Biochemist: The target is UPF0102 protein alr1796 from Cyanophyceae.

Its sequence is: MSHLNIANLGEDFVAQWLQSTGWIILHRQFSCRWGEIDIIAQHTRNNQESILAFVEVKTRSPGNWDDGGRGAITLKKQAKIERTAKIFLAKYPDKAEYICRFDVAIVAYQGISQQDHAAIGEYKFQLQEYIPAAFDCLIY

The starting minibinder is: QDEFLDELIELVRKGGVRDKRELVRLFFRFAREFIEEAESSDDGDDDDVEEAIIEMDDAFAAALRKQ

Structural biologist: All structures here, and all verdicts on whether binding rises, falls or holds, are computed rather than measured.

Biochemist: Is the variant with binder arginine 29 to isoleucine and glutamate 50 to tryptophan predicted to bind more strongly?

Structural biologist: No, far more weakly, so the starting design stays. Originally, Arg29 forms a salt bridge with target Asp94, and Glu50 with target Lys91. Neither replacement carries a charge, but the variant has no reliable pose to explain the drop.

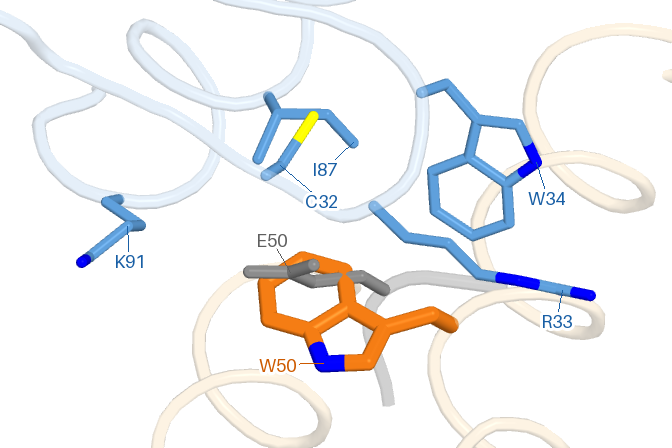
Glutamate 50 to tryptophan, old side chain gray and new orange, with target residues including Ile87 and Lys91 in blue. Each close-up shows one of several predicted models, with close polar atoms joined by dashes; the text counts only contacts that most of the models share.

Biochemist: Do valine 24 to arginine and arginine 25 to glycine make a stronger binder?

Structural biologist: Yes, stronger by prediction, and both are kept. Val24 touches only target Tyr140, whereas Arg24 hydrogen-bonds to the target backbone at Ala96, Tyr98 and Tyr140 and reaches Cys100 and Leu138. That plausibly outweighs losing Arg25's salt bridge to target Glu97.

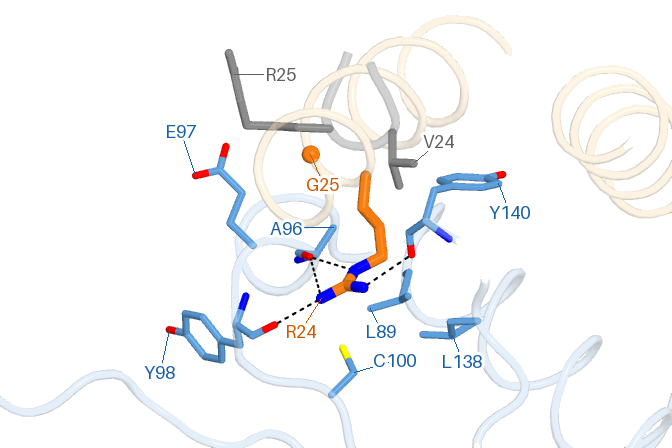
Valine 24 to arginine and arginine 25 to glycine, with target Ala96, Glu97, Tyr98 and Tyr140.

Biochemist: How does aspartate 57 to methionine plus alanine 61 to valine rank against the best design so far?

Structural biologist: The best design so far is predicted to bind much more strongly. Met57 still touches target Lys86 and Tyr140, but without aspartate's salt bridge and hydrogen bond. Val61 meets that tyrosine, while binder Arg24 loses hold of it.

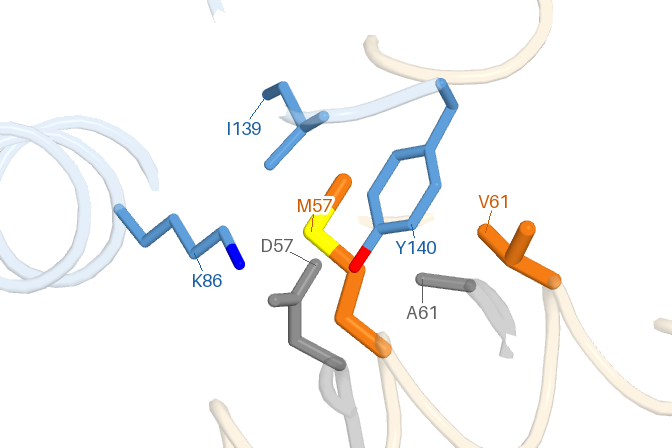
Aspartate 57 to methionine and alanine 61 to valine, with target Lys86, Ile139 and Tyr140.

Biochemist: In which direction does isoleucine 53 to valine push binding?

Structural biologist: Predicted binding stays about level, and isoleucine remains. The shorter valine keeps contact with target Ile87 but not Ala90, while binder Asp58 gains a possibly compensating salt bridge to target Arg83.

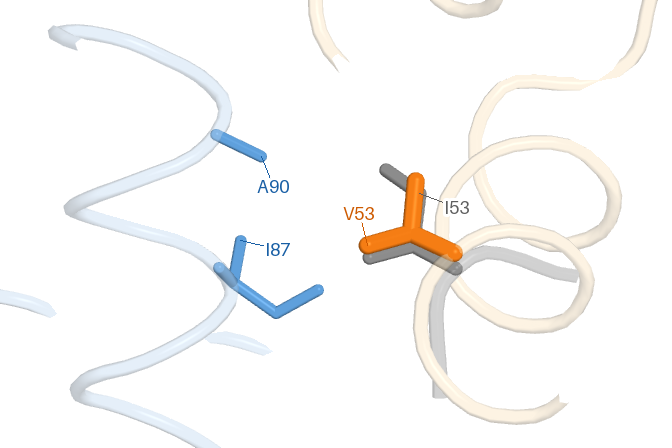
Isoleucine 53 to valine, with target Ile87 and Ala90.

Biochemist: Do isoleucine 53 to alanine and aspartate 57 to glycine favour binding or disfavour it?

Structural biologist: They heavily disfavour it in the prediction. They strip back side chains that meet target Ile87, Ala90, Lys86 and Tyr140, and glycine may loosen the helix, though the new pose is too uncertain to interpret.

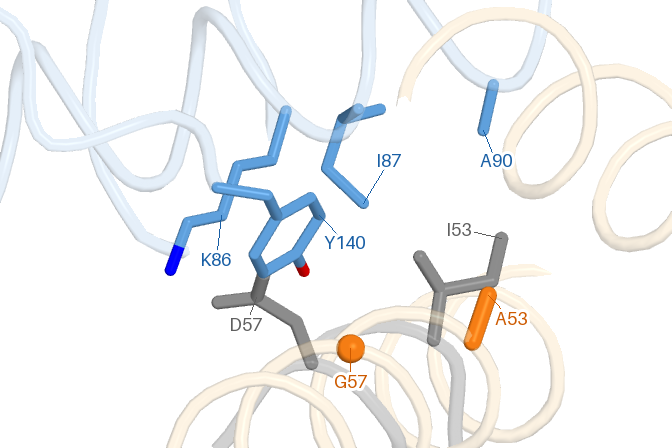
Isoleucine 53 to alanine and aspartate 57 to glycine, with target Lys86, Ile87, Ala90 and Tyr140.

Biochemist: Is arginine 24 to glycine with alanine 59 to valine predicted to strengthen binding?

Structural biologist: No, it appears weaker. Gly24 only grazes target Ala96 and Tyr140, and arginine's hydrogen bonds are gone. Binder position 59 has no steady contact either way, so I suspect the missing arginine.

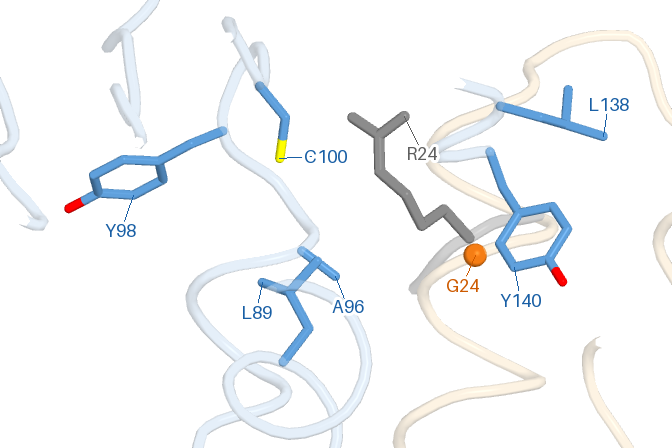
Arginine 24 to glycine, with target Ala96, Tyr98 and Tyr140.

Biochemist: Is the arginine 32 to histidine variant a stronger binder?

Structural biologist: Yes, it is computed to be stronger and becomes the best design so far. Arg32 rests against target Pro93. His32 keeps that contact, adds target Lys91 and hydrogen-bonds to the backbone of target Ala90. The compact polar ring seems to fit this helical patch better.

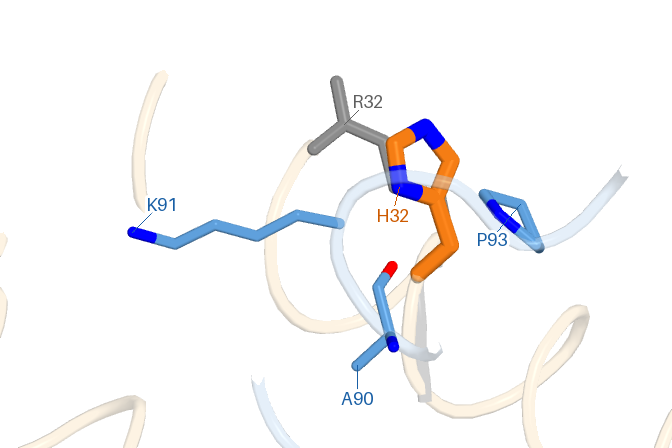
Arginine 32 to histidine, with target Ala90, Lys91 and Pro93.

Biochemist: Which binds more strongly, that design or a variant adding glycine 25 to alanine and phenylalanine 60 to arginine?

Structural biologist: That design, by a wide predicted margin. Ala25 makes firmer contact with target Glu97, but Arg60 hardly reaches target Tyr140, where phenylalanine packs. Binder Phe27 also loses the tyrosine, suggesting that its aromatic surroundings matter.

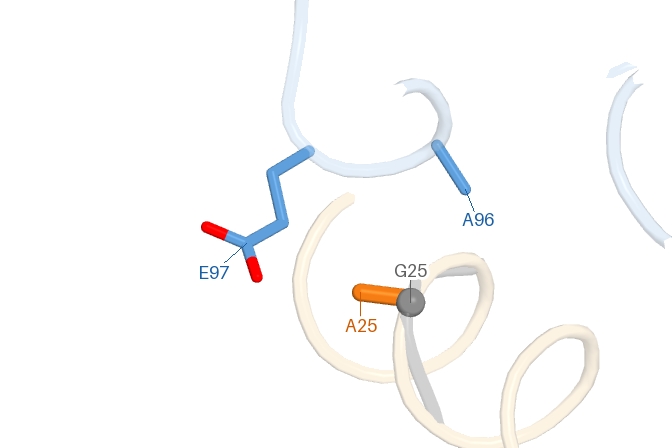
Glycine 25 to alanine, with target Ala96 and Glu97.

Biochemist: Which way do arginine 29 to lysine and glutamate 50 to arginine move binding?

Structural biologist: Downward, in the model. Lys29 touches target Pro93 but lacks the salt bridge Arg29 now makes with target Glu97. Arg50 puts a positive charge beside target Lys91, probably turning attraction into repulsion. Either could contribute.

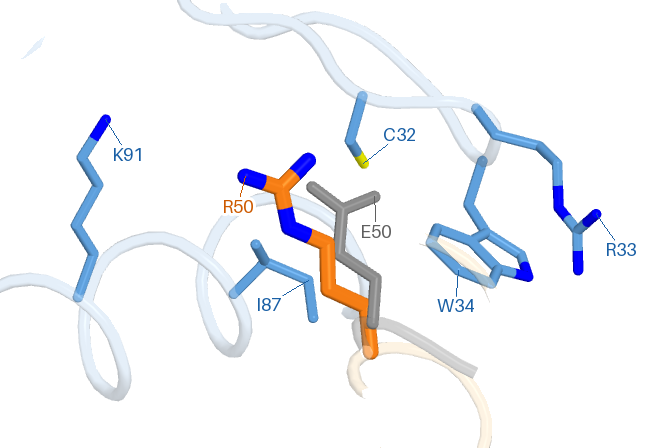
Glutamate 50 to arginine, with target Trp34, Ile87 and Lys91.

Biochemist: Do leucine 23 to phenylalanine and arginine 65 to asparagine help binding or hinder it?

Structural biologist: They are predicted to hinder it greatly. Phe23 touches target Tyr140 as leucine does, Asn65 gives up a faint contact with target Ile139, and binder Arg24 loses target Cys100. These small shifts don't explain so large a drop.

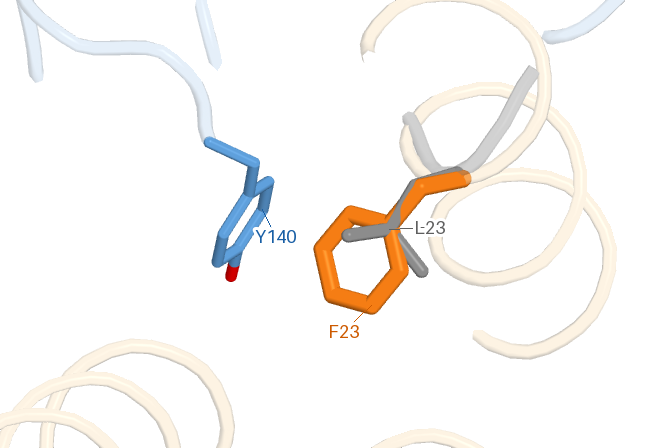
Leucine 23 to phenylalanine, with target Tyr140.

Biochemist: Is the variant with glycine 16 to leucine and aspartate 46 to glutamate predicted to bind more strongly?

Structural biologist: Yes, and both replacements carry forward. Glu46 forms a salt bridge with target Lys91 that the shorter aspartate lacks, a plausible source of the gain. Binder position 16, in a loop, makes no lasting contact before or after, but could act indirectly.

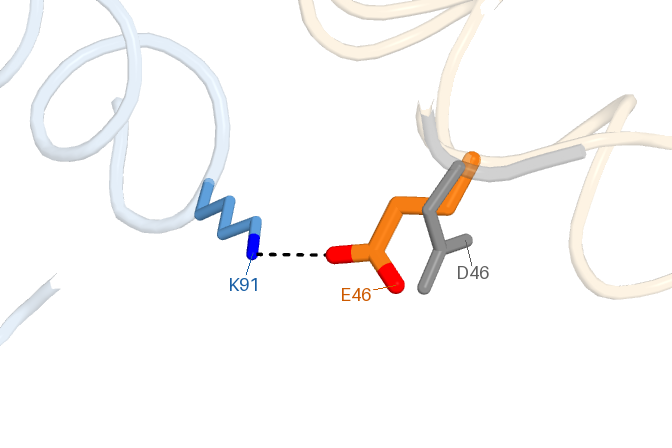
Aspartate 46 to glutamate, with target Lys91.

Biochemist: Do arginine 24 to lysine and histidine 32 to glutamine give a stronger binder?

Structural biologist: No, a far weaker one by prediction. Lys24 keeps hydrogen bonds to the target backbone at Ala96 and Tyr98 but not Tyr140, and loses target Leu89, Cys100 and Leu138. Gln32 loses the hydrogen bond to target Ala90 and contact with Lys91.

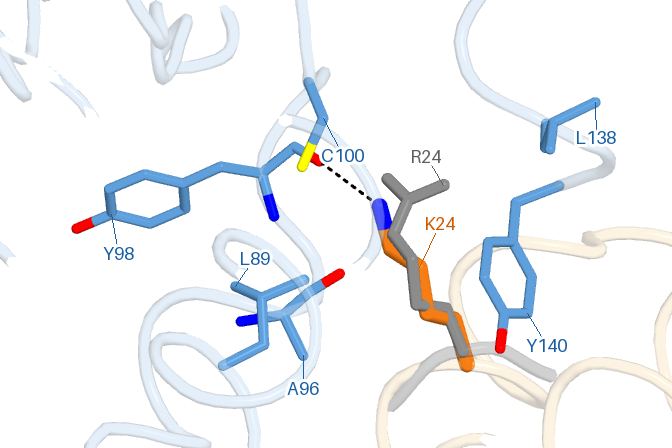
Arginine 24 to lysine, with target Ala96, Tyr98, Cys100 and Tyr140.

Biochemist: Rank glutamate 50 to valine plus glutamate 51 to tyrosine against the best design so far.

Structural biologist: The variant falls far behind in predicted binding. Both positions still lie against target Trp34, but their salt bridges to target Lys91 and Arg33 vanish, with no new partners in return.

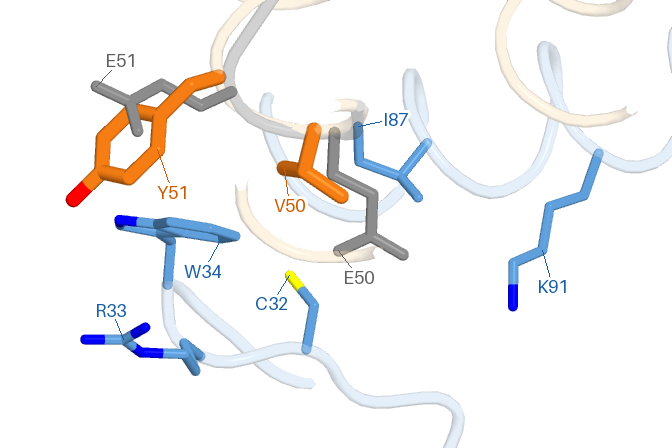
Glutamate 50 to valine and glutamate 51 to tyrosine, with target Arg33, Trp34 and Lys91.

Biochemist: Where do glutamate 50 to phenylalanine and alanine 61 to glutamate push binding?

Structural biologist: Upward, by prediction, and both are kept. Phe50 gives up a salt bridge but spreads across target Cys32, Trp34, Ile87 and Lys91. Glu61 pairs with target Lys86 and settles against Ile139 and Tyr140, which alanine only brushes, despite the like charge of target Glu82 nearby. The two effects can't be separated.

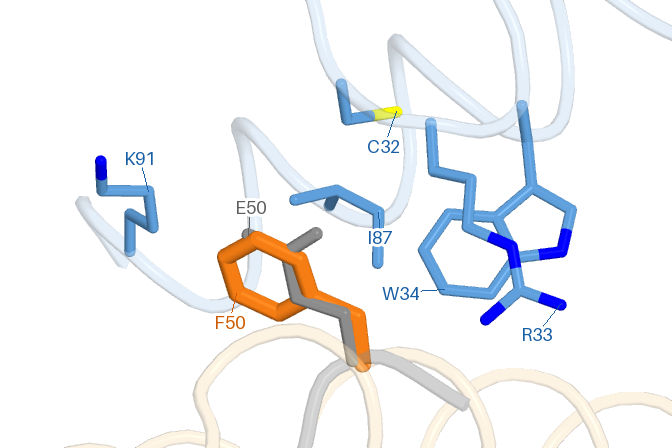
Glutamate 50 to phenylalanine, with target Cys32, Trp34, Ile87 and Lys91.

Biochemist: Do glutamate 22 to arginine and leucine 64 to methionine favour binding?

Structural biologist: They sharply disfavour it in the model. Binder position 22 only skims target Glu97 either way. Met64 keeps target Tyr140 but loses Ile139, and binder Leu23's contact and Arg24's hydrogen bond with that tyrosine disappear. Leucine's branched shape may support this cluster.

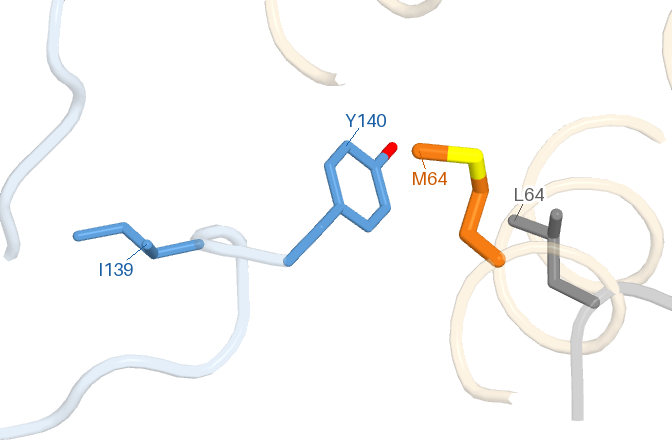
Leucine 64 to methionine, with target Ile139 and Tyr140.

Biochemist: Is phenylalanine 60 to proline with arginine 65 to lysine predicted to improve binding?

Structural biologist: No, it appears far weaker. Pro60 still touches target Tyr140, but proline probably strains the binder's helix. Lys65 also loses arginine's contact with target Ile139.

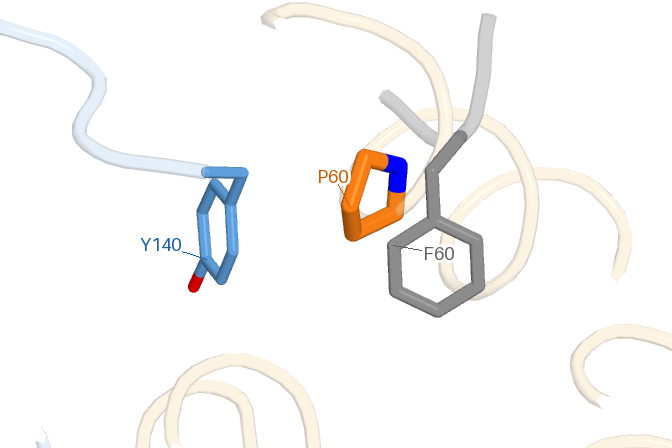
Phenylalanine 60 to proline, with target Tyr140 and the old binder laid onto the new pose.

Biochemist: Does arginine 24 to lysine with phenylalanine 60 to tyrosine yield a stronger binder?

Structural biologist: No, its computed binding is much weaker. Lys24 still hydrogen-bonds to the target backbone at Ala96, but not Tyr98 or Tyr140. Tyr60 loses contact with target Tyr140, as do binder Leu23 and Phe27, so even conservative replacements seem to unsettle this site.

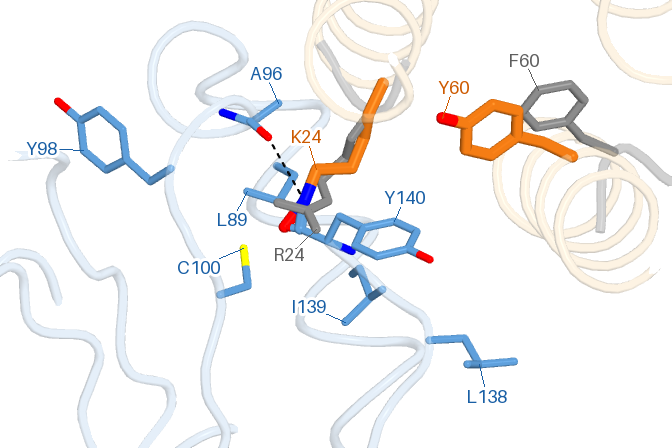
Arginine 24 to lysine and phenylalanine 60 to tyrosine, with target Ala96, Tyr98 and Tyr140.

Biochemist: Which design is best overall?

Structural biologist: The one carrying Leu16, Arg24, Gly25, His32, Glu46, Phe50 and Glu61. It is predicted to bind far better than the start, with a confidently modelled interface.

Its sequence is: QDEFLDELIELVRKGLVRDKRELRGLFFRFAHEFIEEAESSDDGDEDDVFEAIIEMDDAFEAALRKQ

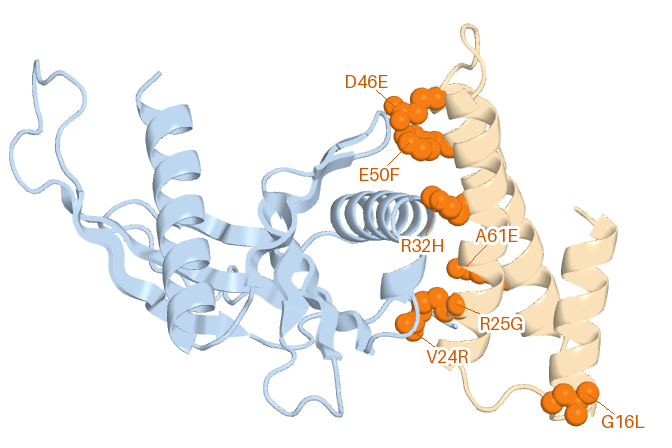
The final complex, target pale blue and binder pale orange, with side chains that differ from the start as orange spheres.

Biochemist: What does this target want from a binder?

Structural biologist: The predictions favour hydrogen bonds to the target backbone from a long, forked arginine at binder position 24 and a compact histidine at 32. They favour hydrophobic side chains around target Tyr140, supplied by binder Leu23, Phe27, Phe28, Phe60 and Leu64. Acidic binder residues at 57 and 61 suit target Lys86, and Glu46 may suit target Lys91, although that bridge is absent from the final model. Alongside Glu61, binder Phe50 suits the patch around target Trp34 and Ile87, and position 53 accepts isoleucine or valine.

They argue against replacing binder Arg24, Asp57 or Phe60, placing positive charge beside target Lys91, or surrendering salt bridges without gaining packing. These warnings come from paired replacements, so the blame on any single residue remains an inference.